# Fitting a nanobody to a RelE/ParE family toxin

A site that mixes hydrocarbon with charge asks a binder to bury greasy side chains without stranding polar groups away from water. The target here, a type II toxin-antitoxin system RelE/ParE family toxin from Planctomycetia, presented such a site: helices bearing leucine, valine and lysine, beside a strand offering hydrogen bonds. All structures and binding changes were computed rather than measured.

Target sequence: MKYEVVLSLEAVEDVLRITITSQAKAEVVKAAKQIQEALCDDPAGAGEHLSEGLYFIDREPLRGFYTIDKDEMTVEIVQVKLV

Starting nanobody: QVQLVESGGGLVQAGDSLRLSCAASGRTRSILVMAWFRQAPGKEREFVAAINRILGITYYADSVRGRFTISKDNAKNTVNLRMNSLKSEDTAIYYCAASKGLKIDDTLPPEEFDYWGQGTQVTVSS

Modelled complex:
């Protein structure tokens, strides 16, 4: 059973802002998709625990911050930054 | 885990208007982009229009810009394509497609789309 990976409104805006200002737009878009794909099976194992309930994962040039809801089988990416 | 069902195709005359609808079901919260492609007999599948499901940003192929309008209805998980001033060249099978990736340019190849409908025929006669 796989997790549904969703982006919050803020995370969508982060990716768009980073993409629009980037000189390597295709790499940003690819990294965002790689983050989503990496979190489908084992989100707790795929990234690193940052604090209670919060994780992060890097796919250069992006870092995605996310939470895991095991009851709903949902991962929510809540923020995205450049690394 | 996403199913796409197109509707609204049919036979119309040149100059007519037609509206296609695409209903999405399943785990649709992960879908960021919905799009329409079309394929005429003997030709490659070509991009028609796309919409970002969250922000509503739209993209159009040059061949349909100004004539076609893509819109979304998030409450119904549907995307619509209003086709005005139809020409015989618009005759094709129209496919709904969906992507979990965020697209920001007008180069949207079919390989970037994760889910596809079965298609609906649009035929424009003189």
């Amino acid at each position: 059973m796989k997790y549904e990976v969703v982006l919050s409104l803020e995370a969508v805006e982060d990716v768009l802002r980073i993409t629009i200002t980037s000189q390597a737009k295709a790499e940003v878009v690819k990294a965002a998709k790689q983050i989503q794909e990496a979190l489908c099976d084992d989100p707790a194992g795929a990234g690193e625990h940052l604090s209670e309930g919060l994780y992060f994962i890097d796919r250069e040039p992006l870092r995605g911050f996310y939470t895991i809801d095991k009851d709903e089988m949902t991962v929510e990416i809540v923020q995205v930054k450049l690394v | 885990q996403v199913q796409l069902v197109e509707s609204g195709g049919g036979l119309v005359q040149a100059g007519d208007s037609l509206r296609l609808s695409c209903a999405a079901s399943g785990r649709t919260r992960s879908i960021l982009v919905m799009a329409w492609f079309r394929q005429a007999p003997g030709k490659e599948r070509e991009f028609v229009a796309a919409i970002n499901r969250i922000l509503g940003i739209t993209y159009y192929a040059d061949s349909v810009r100004g004539r076609f309008t893509i819109s979304k209805d998030n409450a119904k998980n549907t995307v619509n394509l209003r086709m005005n001033s139809l020409k015989s060249e618009d005759t094709a099978i129209y496919y709904c497609a969906a992507s979990k990736g965020l697209k920001i340019d007008d180069t949207l190849p079919p390989e970037e789309f994760d889910y596809w409908g079965q298609g609906t025929q649009v035929t424009v006669s003189s």

Numbering runs sequentially along each chain, not by an antibody scheme, and residues belong to the binder unless assigned to the target.

Initially, R27, R29 and S30 in the first binding loop, CDR1, gathered around target E4. I54 and L55 in CDR2, with L102 and I104 in CDR3, covered the helix carrying target V12 and L16. The K100 backbone hydrogen-bonded to target Q36, and D114 paired with target K33.

## 1. Position 102

According to the prediction, L to V at position 102 made the binder worse at holding the target. L102 had rested against target V15 and L16. Valine's shorter reach may have mattered, but the variant could not be placed reliably. The starting design remained the running best.

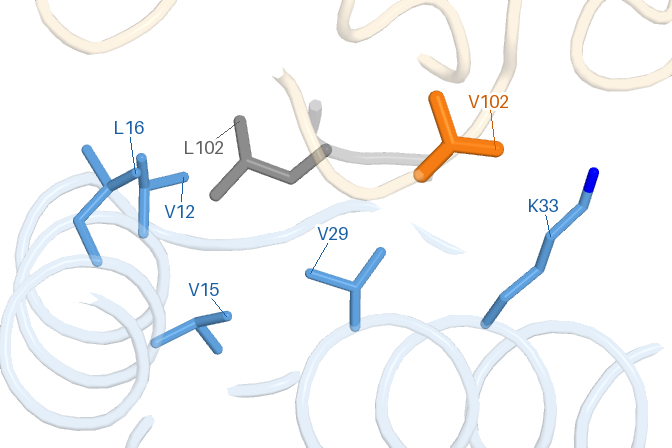
L to V at position 102, overlaid on the earlier pose, with the old side chain gray, the new one orange, and target residues including V15 and L16 blue. These views use one predicted model apiece and draw its polar contacts as dashes; only those that persist from model to model count as bonds in the text.

## 2. Positions 30, 54 and 101

With S to N at position 30, I to L at position 54 and G to Q at position 101, the modeled interaction suffered. S30 had bonded through its backbone to target E4, I54 had met target V12, and G101 had grazed target K33 and Q36. No dependable arrangement emerged, and no single substitution could be blamed.

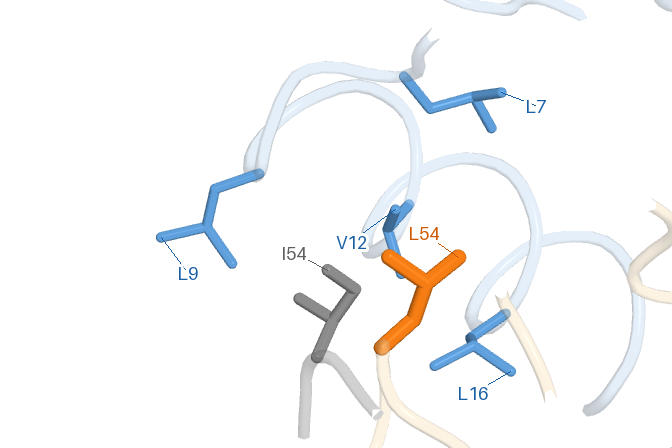
I to L at position 54, overlaid on the earlier pose near target L9 and V12.

## 3. Position 101

G to L at position 101 yielded a binder predicted to be about equivalent to the running best. Leucine lay against target K33 and Q36, but the D114 salt bridge and the R27 hydrogen bond to target K2 disappeared. Gains and losses may have canceled, and glycine stayed.

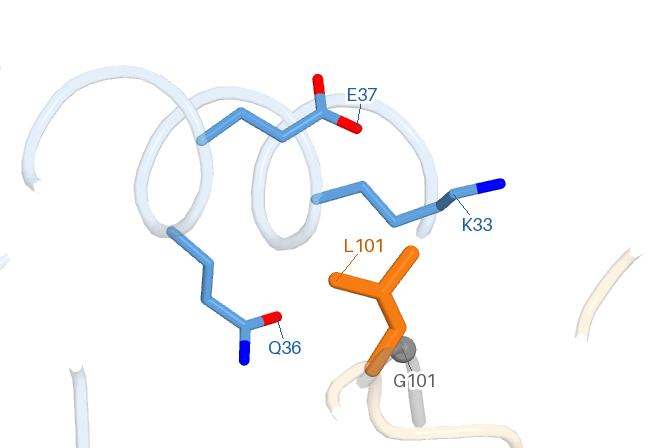
G to L at position 101, beside target K33, Q36 and E37.

## 4. Position 105

When D to E at position 105 was modeled, the complex was destabilized. D105 had made no lasting target contact, and the variant's placement was uncertain, so the cost of lengthening this acid went unexplained.

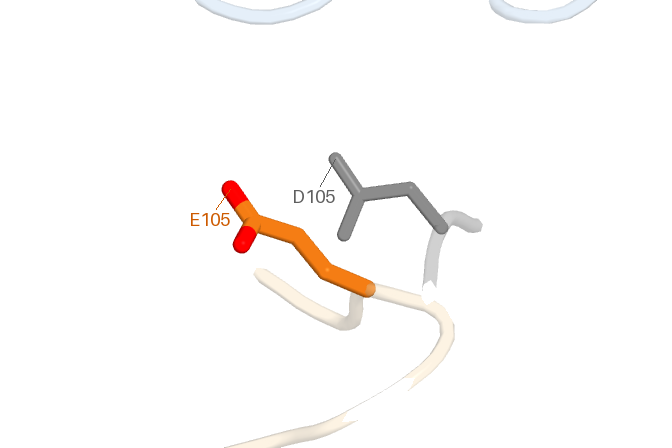
D to E at position 105, with no target residue close enough to draw.

## 5. Position 112

Introducing E to N at position 112 lowered the predicted affinity. E112 had only brushed target K33. Removing its charge might have weakened an attraction in this setting, but there was no trustworthy structure to check.

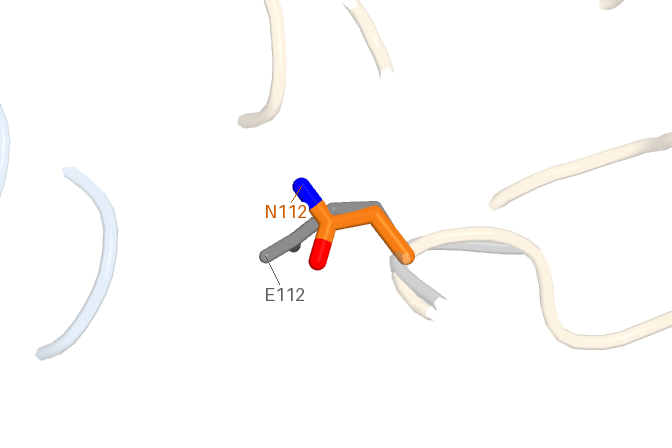
E to N at position 112, overlaid on the earlier pose, with no target residue in drawing range.

## 6. Position 100

By the prediction, K to R at position 100 weakened the binder's hold. K100 had bonded to target Q36 through its backbone, which arginine shares. With the variant's orientation unresolved, the contacts offered no explanation.

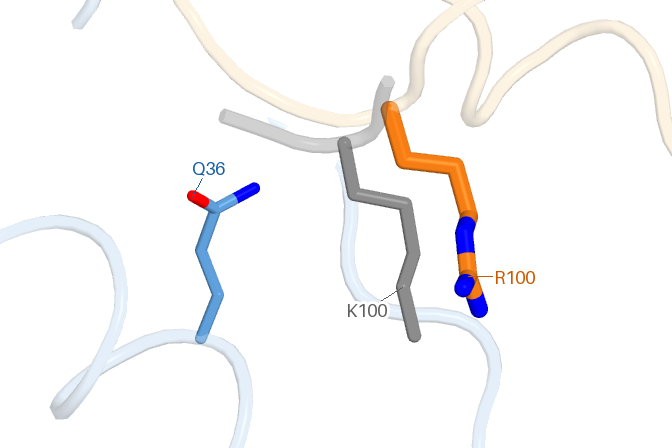
K to R at position 100, beside target Q36.

## 7. Position 103

With K to L at position 103, the computed interaction benefited. Neither residue touched the target consistently. Elsewhere, T28 gained a backbone hydrogen bond to target E4, while L55 left target L16. Trading a charge for hydrocarbon may therefore have acted indirectly. This design became the running best.

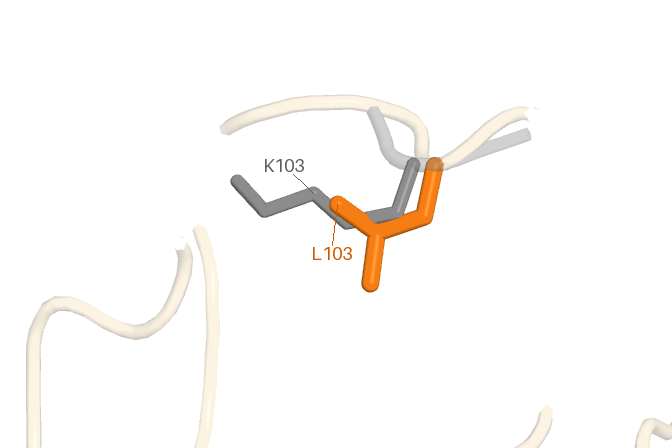
K to L at position 103, with no target residue near enough to show.

## 8. Position 102

L to V at position 102, applied to the new running best, yielded a looser predicted binder. Leucine had contacted target V12 and V15, whereas valine met target V15 and L16. L55 regained target L16, but the T28 hydrogen bond vanished. The exchange was apparently unfavorable here, and leucine stayed.

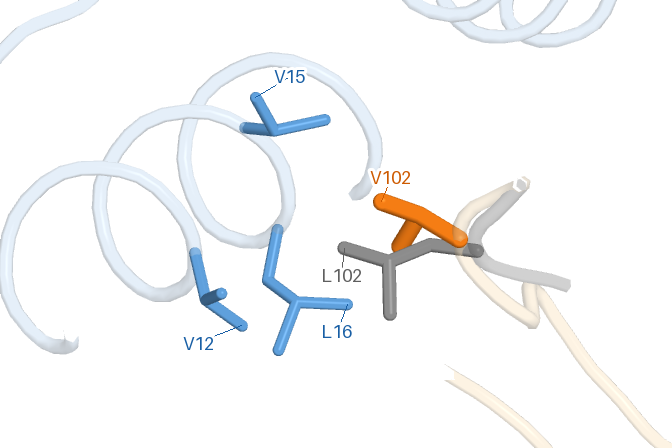
L to V at position 102, against target V12, V15 and L16.

## 9. Position 101

Modeling G to D at position 101 gave a less stable complex. Aspartate formed a salt bridge with target K33 while D114 lost its own, so one ion pair merely replaced another. S30 and I104 gained packing, but T28 lost its hydrogen bond and R29 left target V6. Partly burying an acid may have cost more than it returned.

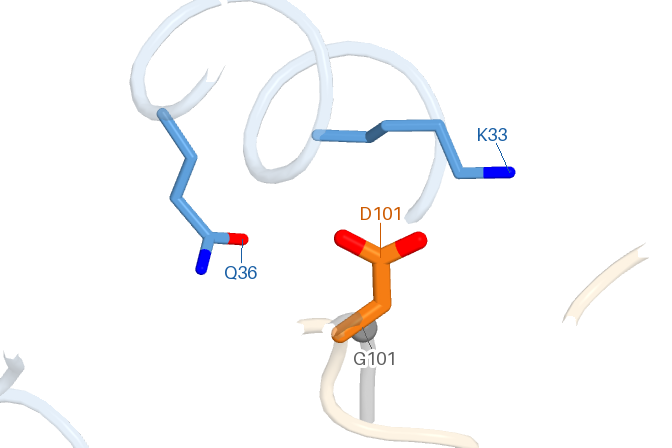
G to D at position 101, beside target K33 and Q36.

## 10. Position 54

Introducing I to K at position 54 raised the expected affinity. Lysine kept isoleucine's contacts with target L9 and V12 and added a hydrogen bond to the backbone of target L7, while L55 reached target E13. A hydrocarbon stem with a polar tip plausibly suited this border between helix and strand. K54 was carried forward.

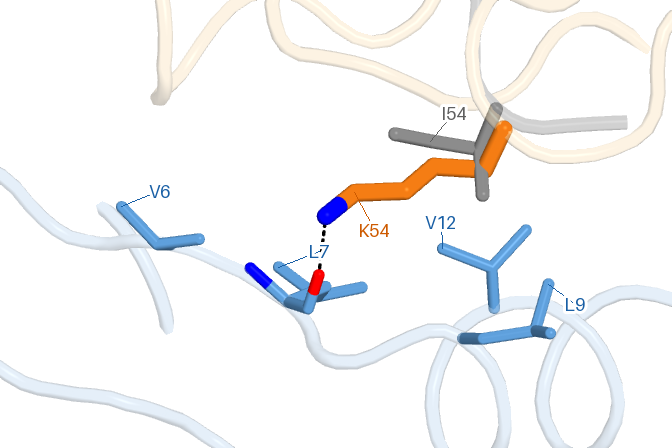
I to K at position 54, among target V6, L7, L9 and V12.

## 11. Positions 33, 102 and 104

Together, V to T at position 33, L to V at position 102 and I to V at position 104 were predicted to improve the binder's hold. T33, like V33, made no regular contact. V102 touched target V12, V15 and L16, where leucine had most recently touched only V15. V104 kept target T19 but gave up target K25 and V29.

E112 also gained a backbone hydrogen bond to target K33, while R27 and S30 lost bonds to target M73 and E4, respectively. All three substitutions were kept. Since V102 alone had been unfavorable, its effect probably depended on its companions.

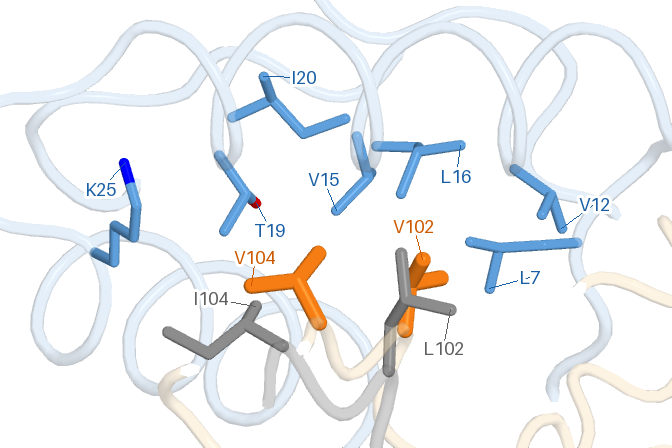
L to V at position 102 and I to V at position 104, near target V12, V15, L16 and T19.

## 12. Positions 30, 32 and 103

With S to D at position 30, L to P at position 32 and L to D at position 103, the predicted interaction suffered greatly, and no credible binding geometry emerged. S30 had been near target E4, L32 against target L7 and V12, and L103 near target V29. Charge repulsion, backbone strain and an acid beside hydrocarbon were all possible causes.

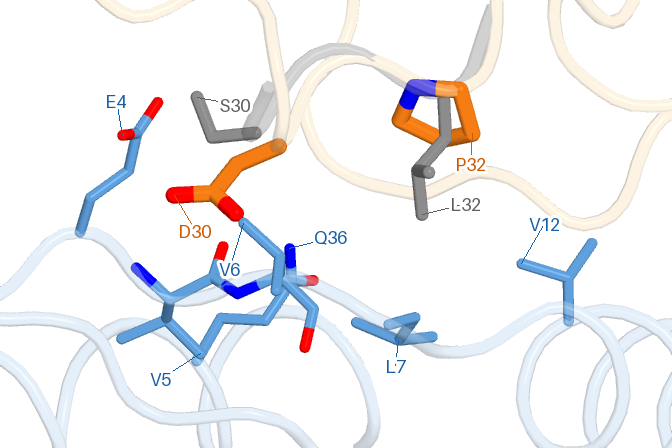
L to P at position 32 and S to D at position 30, overlaid on the earlier pose near target E4, L7 and V12.

## 13. Position 112

E to N at position 112 yielded a binder computed to roughly match the running best. The salt bridge to target K33 disappeared, but the backbone hydrogen bond survived, and R27 gained a bond to the backbone of target Y3. The charge seemed dispensable in this background, although E112 stayed.

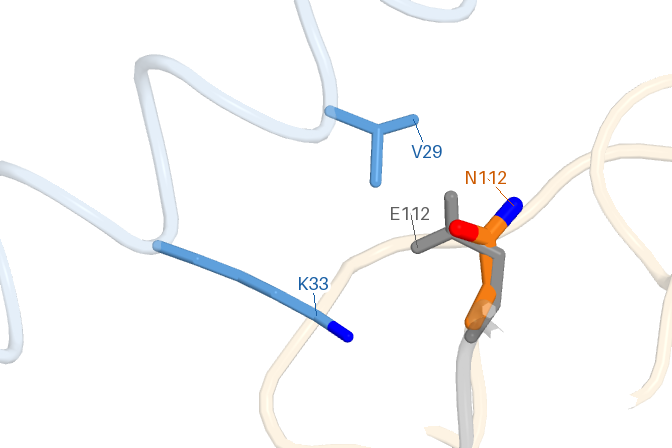
E to N at position 112, near target V29 and K33.

## 14. Position 109

When P to I at position 109 was modeled, the complex was stabilized. Neither residue held a steady target contact. V104 shifted from target T19 to K25, and V102 left target V12, suggesting that removing proline's constraint let CDR3 settle differently. I109 was retained.

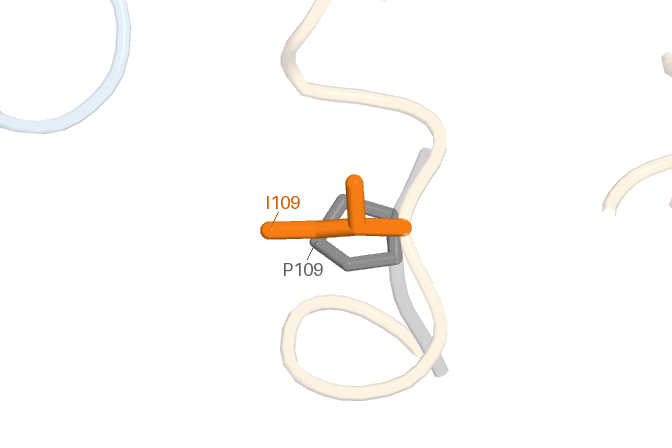
P to I at position 109, with no target residue close enough to appear.

## 15. Positions 32, 101 and 105

Introducing L to V at position 32, G to L at position 101 and D to E at position 105 raised the predicted affinity. Residue 32 moved from target L7 to V12, L101 covered target A32 and K33, and E105 made no lasting contact. S30, V102 and V104 recovered contacts with target E4, V12 and T19, respectively. R29 packing on target E4, the E112 backbone bond and the D114 salt bridge were lost.

Broader hydrophobic coverage may have outweighed those losses. Alone, L101 had been neutral and E105 unfavorable, so credit belonged to the combination in this background, and it was carried forward.

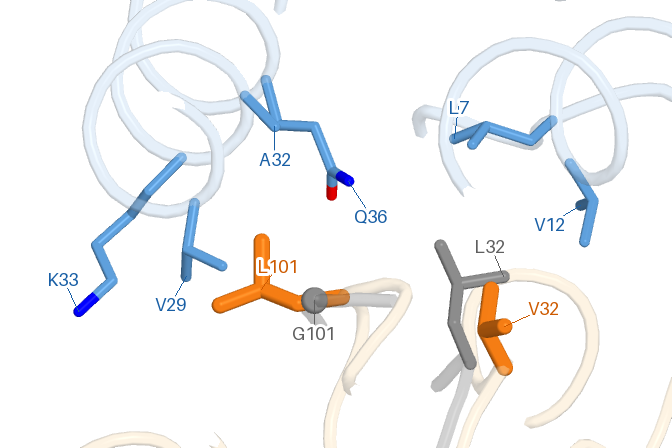
G to L at position 101 and L to V at position 32, near target V12, A32 and K33.

## 16. Position 103

According to the prediction, L to P at position 103 made the binder far worse at holding the target. Leucine had by now settled against target V29, whereas proline only skimmed target L16. R29, L101 and V104 also lost packing, suggesting that the rigid ring distorted the loop and its seating.

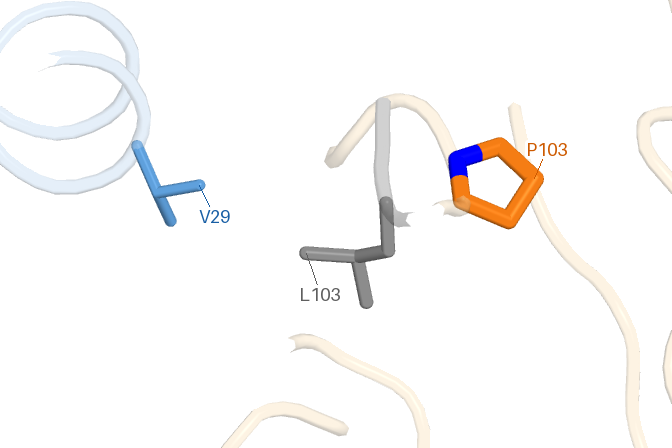
L to P at position 103, beside target V29.

## 17. Position 57

With I to E at position 57, the modeled interaction was essentially unaffected. Both residues scarcely reached target L16, although V104 lost target T19. This peripheral position probably left the charge exposed to water. Isoleucine stayed.

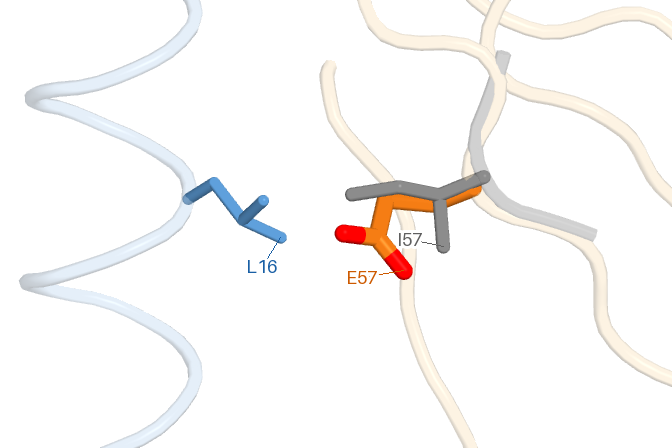
I to E at position 57, near target L16.

## 18. Positions 30, 52 and 101

S to K at position 30, N to A at position 52 and L to N at position 101 yielded a much looser predicted binder. Residue 30 exchanged its backbone bond to target E4 for packing, and residue 52 lost a faint contact with target V12. N101 bonded to target Q36 but abandoned target A32.

R27 traded its bond to target K2 for a salt bridge with target E4, and K54 moved from target V12 to L9. The new polar contacts apparently failed to repay the losses, though no substitution could be singled out.

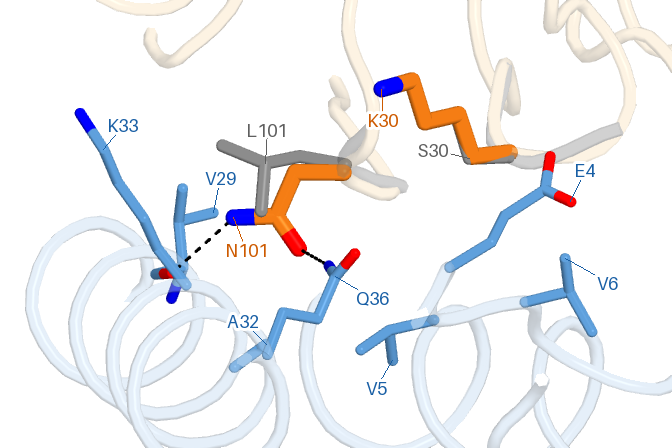
L to N at position 101 and S to K at position 30, near target E4, A32, K33 and Q36.

## What the predictions favored

Design 15 was the overall best, with a confidently modeled interface and far better predicted binding than the start. It carried V32, T33, K54, L101, V102, L103, V104, E105 and I109.

Final sequence: QVQLVESGGGLVQAGDSLRLSCAASGRTRSIVTMAWFRQAPGKEREFVAAINRKLGITYYADSVRGRFTISKDNAKNTVNLRMNSLKSEDTAIYYCAASKLVLVEDTLIPEEFDYWGQGTQVTVSS

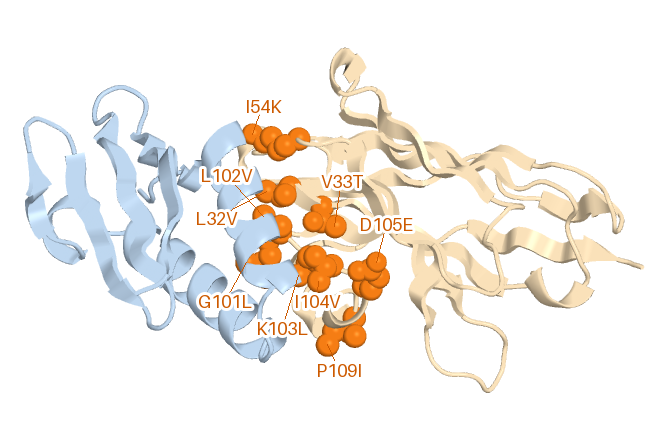
The final complex, with the target pale blue, the binder pale orange and the side chains that differ from the start as orange spheres.

The predictions favored an aliphatic CDR3 stretch spread across the helices: L101 on target A32 and K33, V102 on target V12, V15 and L16, L103 on target V29, and V104 on target T19 and K25. T107 extended this surface, while V32 and L55 closed around target V12.

At the margins, they favored a long side chain with a donor tip at position 54 and hydrogen bonds involving backbone atoms, from R27, S30 and K100 to target K2, E4 and Q36, respectively. E112 paired with target K33, although its charge was not always needed. Away from direct contact, isoleucine was preferred to proline at position 109.

They disfavored proline at position 103, aspartate at 101 and arginine at 100, and every combination that replaced S30 fared worse. V102 and E105 were accepted only alongside other substitutions, so the predictions favored judging such residues together with the surrounding loops.